Shaping a minibinder for a Flavobacteriales PDZ domain

How does a small helical protein grip a surface that mixes greasy methionines and aromatic rings with charged side chains and exposed backbone? That is the problem posed by this site on a PDZ domain-containing protein from Flavobacteriales. Covering nonpolar groups is generally favorable, but polar groups taken out of water need new partners.

Target sequence: MNNELPQFKVTLGIMPNYADTKDGMLIDGVSENRPAALAGIRAGDVLTRIGSCEVTEIYSYMNCLSKVNPGDELPITVLRDGEELTVNVKF

Starting binder, 89 residues: NKIKKLEKRYKKEFYDFHKILFEYFDGMSEKERYKLIFNELIKLGVSEKLAKKIAKQTKGYDEDQVAQAIFYVQQQMLELEKEEIRKNQ

The two are predicted to dock like this:
């Protein structure tokens, strides 16, 4: 096991729902004044994509986050009320 | 099957921990944060020596960074358990 943590460079500020789905990751909550809230992401949204990285559940979400660098501005896609919504998120 | 049950258990445990972080971490002292992180690492099966080292590395992390750190450690522990299951099949 690696005994040093990698640098965790970015945060989105959400509480993911960990239910097994294959269609994206449900967001249970968003923290105020963090990247998700500032971009207009809301509890109840289903996260499906961060930039070019597909999100299907919590593990793919964490993998997608690991690829983002501070200062990146990326389109993030969510499903809200059955419709795709893409917002620009600045990390 | 054994691997799917293991993955589900790890996912549930991480969710429970992440919920505590989301709800309570900002209000914790540095000492409380250290103990929370250390105890979670012990629950994951990390040795006491390594858990102290990793928890020390998280000084100054916000709740999202702690979640990412615990997820990283958990994935390594999960892969070790999966390999043990495969060896015994």
């Amino acid at each position: 096991m690696n005994n040093e943590l990698p640098q965790f460079k970015v945060t989105l500020g959400i509480m993911p729902n960990y239910a097994d789905t294959k269609d994206g990751m449900l967001i249970d909550g968003v923290s105020e004044n963090r990247p998700a809230a500032l971009a207009g992401i809301r509890a109840g949204d289903v996260l499906t994509r961060i930039g070019s990285c597909e999100v299907t559940e919590i593990y793919s979400y964490m993998n997608c986050l690991s690829k983002v660098n501070p200062g990146d501005e990326l389109p993030i896609t969510v499903l809200r009320d059955g419709e795709e919504l893409t917002v620009n998120v600045k990390f | 099957n054994k691997i799917k049950k293991l993955e589900k258990r790890y996912k549930k445990e991480f969710y429970d921990f992440h919920k505590i972080l989301f709800e309570y971490f900002d209000g914790m002292s540095e000492k409380e944060r250290y103990k929370l992180i250390f105890n979670e690492l012990i629950k994951l099966g990390v040795s006491e020596k390594l858990a102290k080292k990793i928890a020390k590395q998280t000084k100054g992390y916000d709740e999202d960074q702690v979640a990412q750190a615990i997820f990283y450690v958990q994935q390594q522990m999960l892969e070790l358990e999966k390999e043990e299951i495969r060896k015994n099949q």

All structures and binding outcomes here come from computation, not experiment. Each design is made from, and compared with, the best so far, called the reference, which is initially the starting binder. Numbered positions always belong to the binder, while residues written like M15 belong to the target unless marked otherwise.

1. Problem: I to K at position 42 replaces a helix 2 residue that has no lasting contact with the target. Is predicted binding unaffected? Solution: Yes, essentially, and the reference stays. The lysine finds no partner on the target either, which probably explains why the added charge matters little.

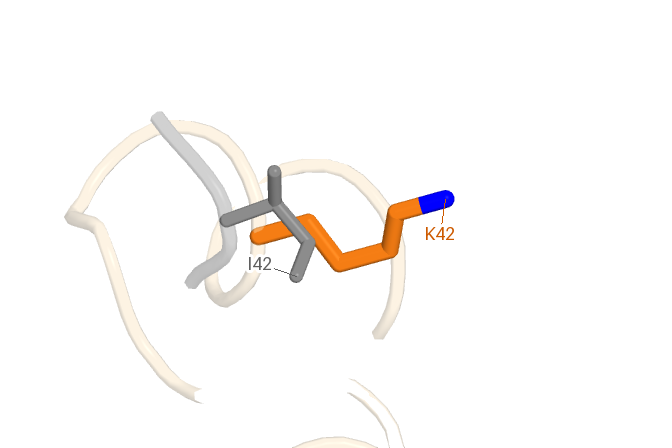
I to K at position 42, with the old side chain gray and the new one orange; target residues, blue in the close-ups, are too distant to appear here. Only one of the repeated predictions is pictured each time, with dashes for its possible hydrogen bonds; a bond that most other predictions lack is treated as absent in the text.

2. Problem: K to R at position 53 and M to L at position 77 change residues that only graze N3 and M1, respectively. Is the target predicted to be held less tightly? Solution: No, about equally tightly, so neither is kept. Arginine still only brushes N3, while leucine settles against M1. Both substitutions preserve chemical character, which may be why little changes.

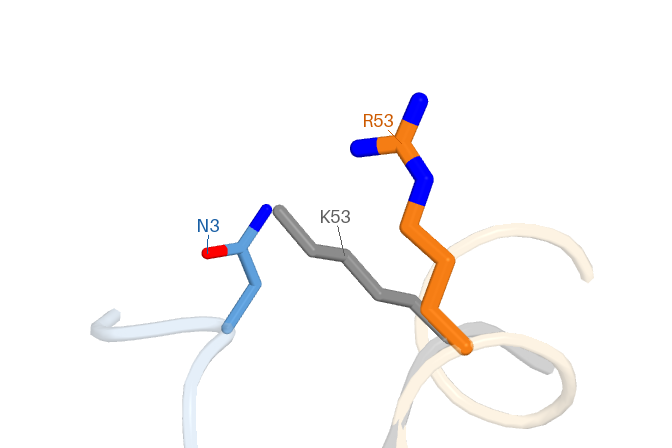
K to R at position 53, beside target N3.

3. Problem: This design combines D to S at position 64, Q to W at position 65 and A to F at position 69. The aspartate meets T11, the G13 backbone and R34; the glutamine hydrogen-bonds to the F8 backbone; the alanine touches L5 and F8. Does the modelled complex strengthen or weaken? Solution: Neither, and the reference stands. Serine retains only T11, while tryptophan adds contact with L5 and F8, and phenylalanine reaches P6. Extra nonpolar contact may offset the lost polar bonds.

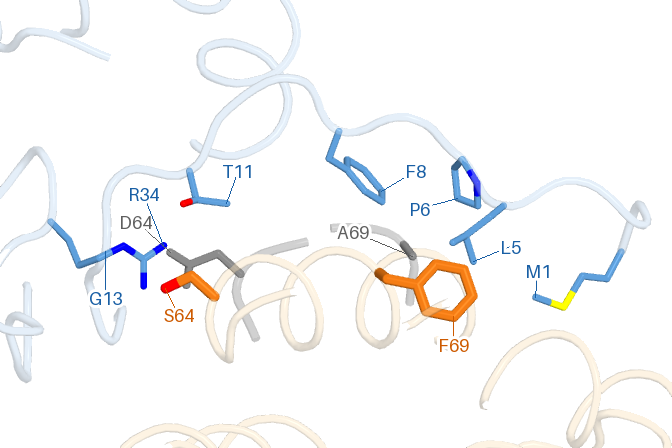
D to S at position 64 and A to F at position 69, with target L5, P6, F8, T11, G13 and R34.

4. Problem: E to D at position 63 shortens a salt-bridge partner of R34, and Q to K at position 68 replaces a residue touching F8 and bonding to the V10 backbone. How does predicted binding stack up against the reference? Solution: Roughly level, so neither is adopted. Aspartate still pairs with R34, and lysine keeps both contacts while adding M62. The replacements appear to do much the same jobs.

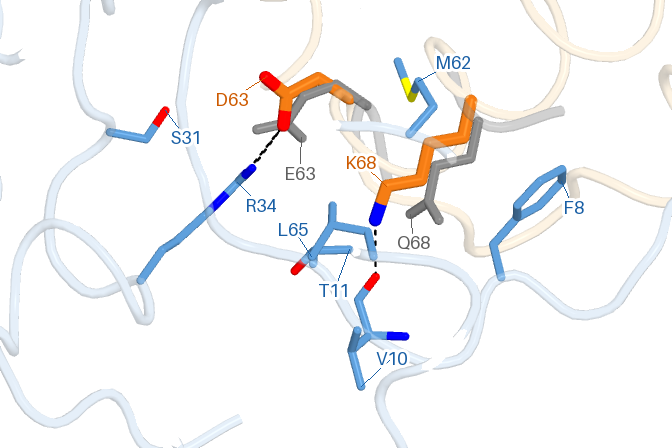
Q to K at position 68 and E to D at position 63, with target F8, V10, R34 and M62.

5. Problem: V to I at position 46 and Q to E at position 75 alter neighbors of M1 and Y59, respectively, while D to S at position 64 alters the partner of T11, G13 and R34. Is predicted binding better, worse or the same? Solution: About the same, leaving the reference unchanged. Isoleucine stays against M1, glutamate gains a hydrogen bond to Y59, and serine again keeps only T11. The aspartate seems replaceable by a small polar residue, at least in these combinations.

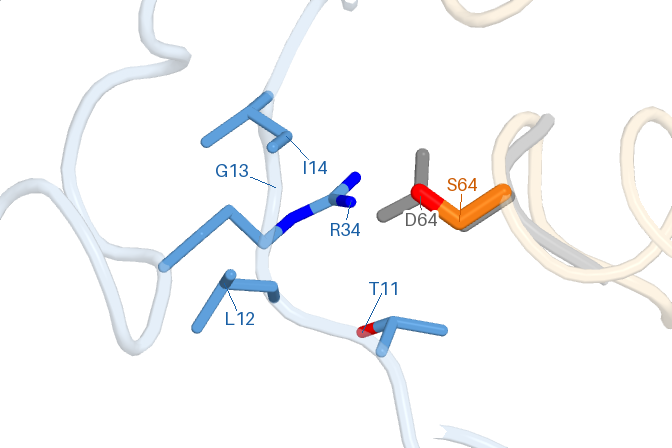
D to S at position 64, with target T11, G13 and R34.

6. Problem: F to N at position 22 removes a helix 1 ring lying against I14, M15, G29 and V30. How does predicted binding shift, if at all? Solution: It shifts downward, so phenylalanine stays. Asparagine hydrogen-bonds to the P16 backbone but gives up the ring's contacts, and binder Y15 and H18 lose touch with M15. A small amide is probably poor cover for this nonpolar strand surface.

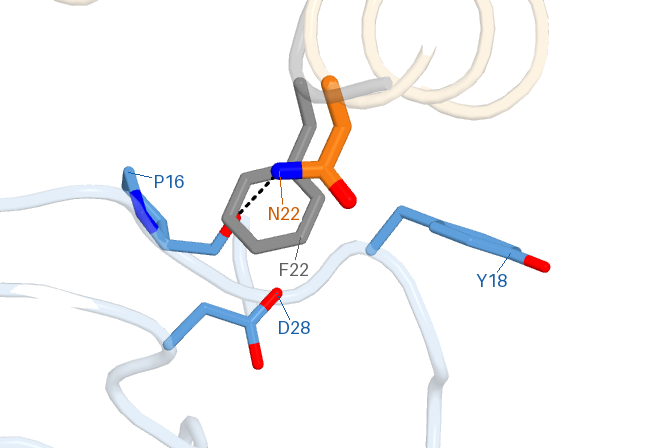
F to N at position 22, with the old binder laid onto the new pose, near target P16, Y18 and D28.

7. Problem: L to E at position 50 puts a charge in helix 3, where leucine rests against M1 and N3. Would that leave predicted binding unaffected? Solution: No, it rises, and this becomes the reference. Glutamate itself hardly reaches N3, but binder K53 now hydrogen-bonds to N3, binder I54 meets M1, and binder D26 pairs with R34. The benefit may be indirect, since glutamate's own contacts do not explain it.

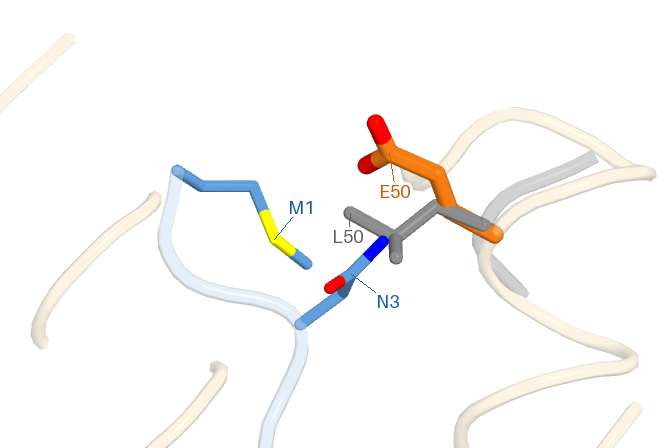
L to E at position 50, beside target M1 and N3.

8. Problem: Y to F at position 15, R to Q at position 33 and D to G at position 64 come together. The tyrosine touches M15 and Y18 and hydrogen-bonds to D28; the arginine has no stable target contact; the aspartate now bonds to T11 and the backbone of L12 and G13. Is a looser hold predicted? Solution: Yes, and none is kept. Phenylalanine touches M15, N17 and Y18 without the D28 bond, glutamine stays out of contact, and glycine only skims T11. Glycine's lost bonds and weak helix preference are plausible causes, though its effect is not isolated.

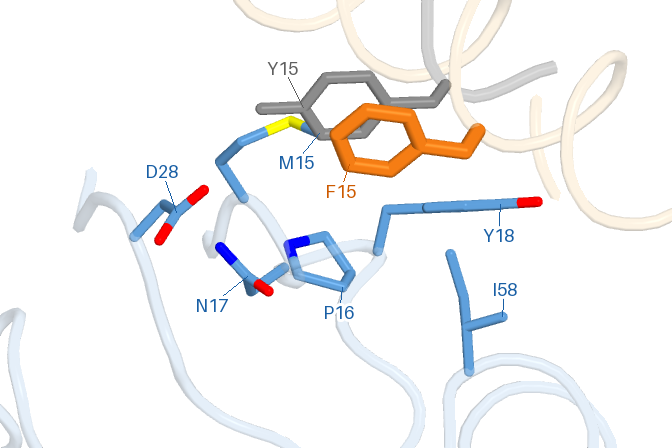
Y to F at position 15, with target M15, N17, Y18 and D28.

9. Problem: F to K at position 22 replaces the ring covering I14, M15 and G29 through S31. With it come A to V at position 69, beside L5 and F8, and Q to Y at position 76, beside M1 and N2. Does this strengthen or weaken the modelled complex? Solution: It weakens it greatly, and the reference holds. Lysine touches M15 and bonds to S31 and the I14 backbone, valine loses F8, and tyrosine contacts only M1. As in design 6, polar bonds seem a poor exchange for the ring, although the other substitutions may contribute.

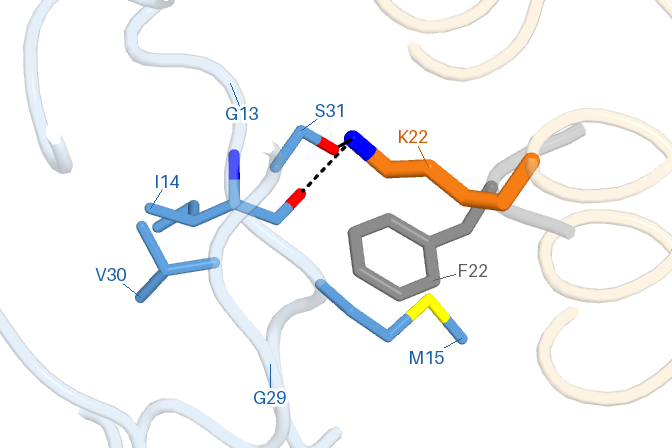
F to K at position 22, with target I14, M15, G29, V30 and S31.

10. Problem: Helix 4 receives E to K at position 63, D to L at position 64 and Q to Y at position 68. The old residues engage, in order, R34; the loop from T11 to G13; and F8, V10 and L65. Where does predicted binding stand against the reference? Solution: Behind it, so all are dropped. The binder shifts, with lysine on M15, leucine on M15 and P16, and tyrosine on P6 and S66. Losing the salt bridge and backbone hydrogen bonds together may remove what aligns this helix.

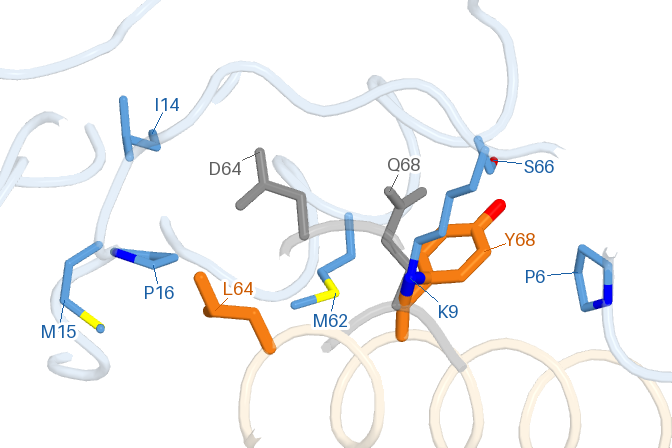
Q to Y at position 68 and D to L at position 64, with target P6, M15, P16 and S66.

11. Problem: F to H at position 22 changes the ring on the target's strands; Q to D at position 57 changes a residue bonded to the backbone of N3 and L5; L to F at position 80 changes one that grazes M1. Is predicted binding better, worse or the same? Solution: Far worse, and none carries forward. Histidine only brushes V30 and S31, and the other two make no lasting contact. A more polar ring probably covers the strands poorly, and aspartate is shorter than glutamine and lacks its hydrogen-bond donor. Their shares cannot be separated.

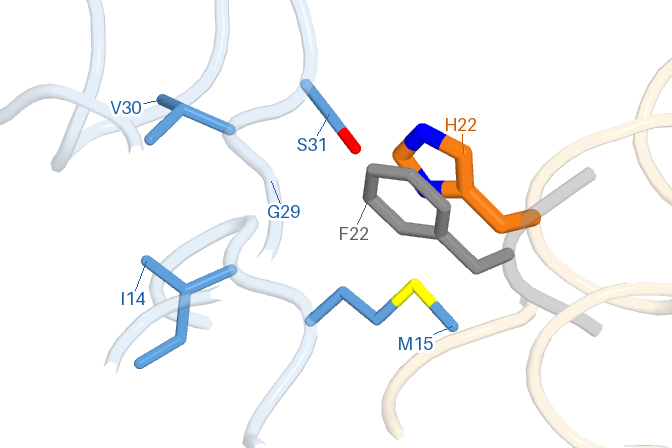
F to H at position 22, with target I14, M15, G29, V30 and S31.

12. Problem: This design makes Y to F at position 15, H to Y at position 18 and E to F at position 63. The tyrosine contacts target M15, Y18 and D28; the histidine touches M15 and P16 and bonds to target Y18; the glutamate pairs with R34. Which way, if any, does predicted binding move? Solution: Upward, giving a new reference. Binder F15 lies against target M15, N17, Y18 and I58, binder Y18 spans M15, P16 and M62, and binder F63 rests on G13 and R34. Broader aromatic coverage probably outweighs the lost polar bonds, but the credit belongs to the set.

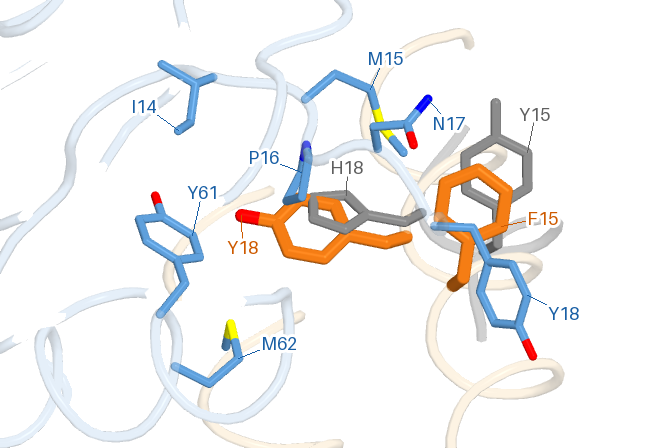
H to Y at position 18 and Y to F at position 15, with target M15, P16, N17, Y18 and M62.

13. Problem: F to W at position 15 enlarges the ring on target M15, N17, Y18 and I58. D to N at position 64 neutralizes the partner of T11 through G13, and M to I at position 77 changes a residue just reaching M1. Is predicted binding left unaffected? Solution: No, it drops sharply, and the reference stays. Tryptophan trades M15 and N17 for D20, asparagine bonds to the I14 backbone instead of the loop, and isoleucine leans on M1. The bulkier ring, the redirected hydrogen bonding or both may disturb the fit.

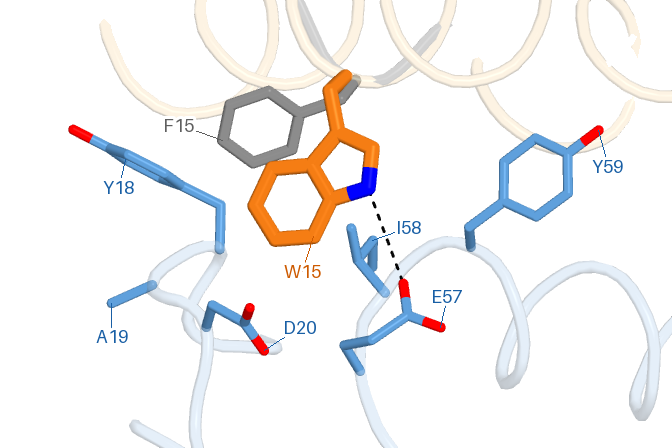
F to W at position 15, with the old binder laid onto the new pose, near target Y18, D20 and I58.

14. Problem: I to V at position 37 trims a helix 2 residue with no regular target contact, and Q to S at position 74 shortens one that hydrogen-bonds to Y59. Is the target expected to be bound less tightly? Solution: No, more tightly, and both enter the reference. Neither new residue holds a target contact, though binder V46 and Q76 gain contact with M1. The contacts offer no clear explanation; a subtle adjustment among the helices is possible.

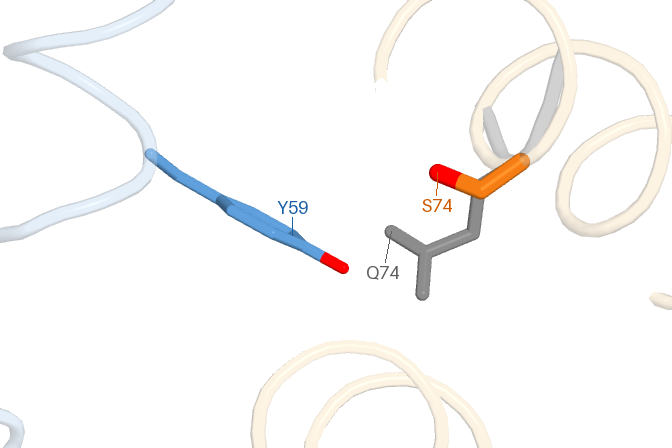
Q to S at position 74, beside target Y59.

15. Problem: K to A at position 11 removes a side chain that lies along target Y18, I58 and Y59 and pairs with E57. E to D at position 50 shortens a neighbor of N3. Is the modelled complex strengthened or weakened? Solution: Weakened, so neither is kept. Alanine retains only target Y18, while aspartate adds M1 and a hydrogen bond to N3. Losing lysine's reach and charge seems the likelier cause, though it is not tested alone.

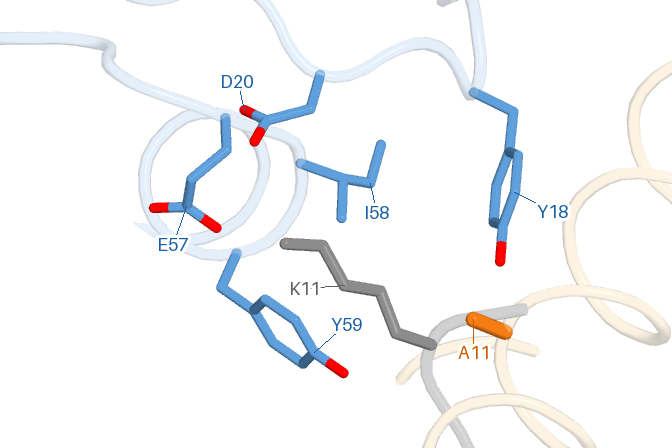
K to A at position 11, with target Y18, E57, I58 and Y59.

16. Problem: E to V at position 50 and I to L at position 54 alter residues touching N3, the latter also L5. Q to E at position 68 alters one contacting F8, M62, L65 and the V10 backbone. How does predicted binding compare with the reference? Solution: Roughly level, and the reference remains. Valine keeps N3, leucine adds E4, and glutamate keeps F8 and M62 while moving its backbone bond to S66. These exchanges may balance, and charge at position 50 appears not to be essential.

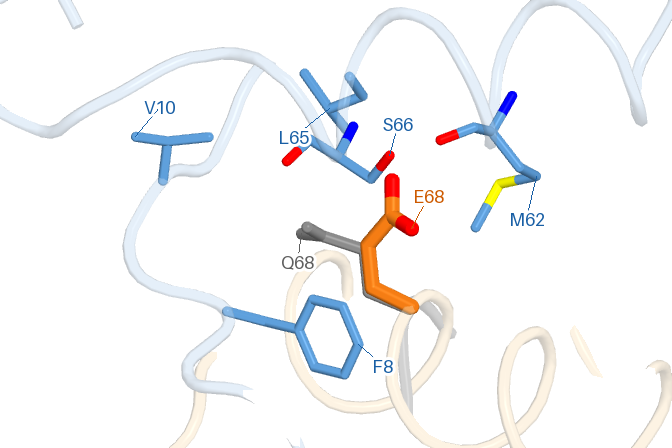
Q to E at position 68, with target F8, V10, M62, L65 and S66.

17. Problem: Y to L at position 18, F to Q at position 71 and Y to V at position 72 replace three rings. The first touches M15, P16 and M62; the second Y59, M62 and N63; the third N2, L5, P6 and F8. Is predicted binding better, worse or the same? Solution: Far worse, and all are discarded. No reliable arrangement of the complex emerges, so new contacts cannot be described. Removing so much aromatic surface at once probably undermines the interface.

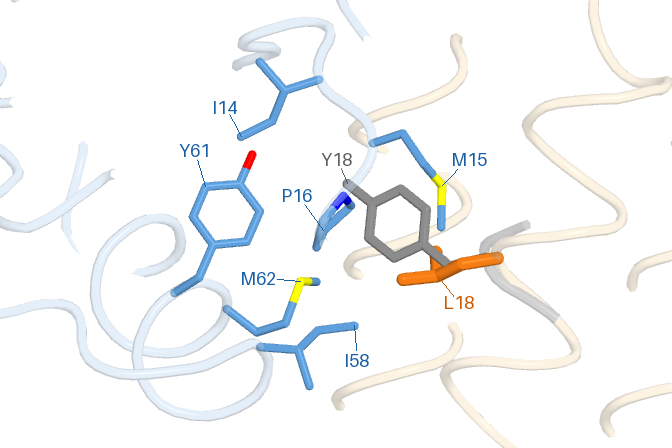
Y to L at position 18, with the variant laid onto the earlier design's pose, near target M15, P16 and M62.

18. Problem: K to V at position 11 replaces the partner of target Y18, E57, I58 and Y59. It comes with K to R at position 12, beside target Y18, and M to L at position 77, beside M1. How does predicted binding shift, if at all? Solution: Steeply downward, so the reference stays. Valine keeps target Y18 and Y59 but loses I58 and the E57 salt bridge, while arginine and leucine preserve the old contacts. Together with design 15, this points toward position 11, without ruling out the other substitutions.

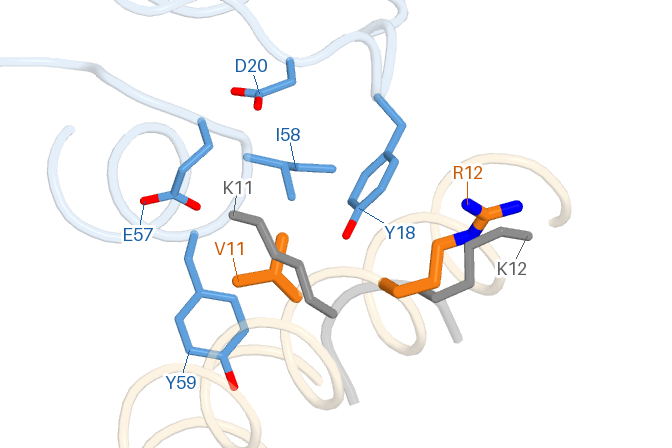
K to V at position 11 and K to R at position 12, with target Y18, D20, E57, I58 and Y59.

The best overall is design 14, which has a confidently modelled interface and is predicted to bind far better than the start. It carries Y to F at position 15, H to Y at position 18, I to V at position 37, L to E at position 50, E to F at position 63 and Q to S at position 74.

Final sequence: NKIKKLEKRYKKEFFDFYKILFEYFDGMSEKERYKLVFNELIKLGVSEKEAKKIAKQTKGYDFDQVAQAIFYVSQQMLELEKEEIRKNQ

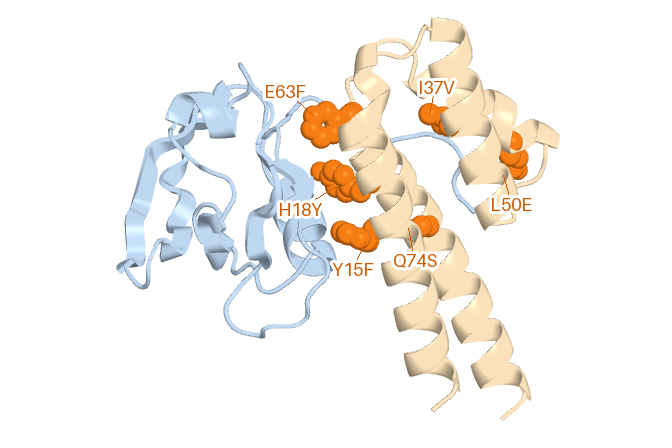
The whole final complex, with the target pale blue, the binder pale orange and side chains that differ from the start as orange spheres.

What does this target want from a binder? Along helix 1, the predictions favor an aromatic face over the surface around M15, I58 and M62. Phenylalanine at position 22 has the most direct support. Phenylalanine at position 15 and tyrosine at position 18 are favored as a set with phenylalanine at position 63 in helix 4. Position 11 appears to suit lysine, whose long chain lies along nonpolar groups while its charge reaches E57.

In helix 4, the favored design keeps rings at positions 71 and 72, against M62 and F8, respectively. Polar residues at positions 57, 64 and 68 bond to the target's backbone, with some latitude at the latter two. The predictions also prefer glutamate to leucine at position 50, and favor valine at position 37 together with serine at position 74, for reasons the contacts leave open.

They argue against polar replacements at position 22, short side chains at position 11, and removing the rings at positions 18, 71 and 72 together. Tryptophan at position 15 and glycine, leucine or asparagine at position 64 also warrant caution, although each appears only alongside other substitutions.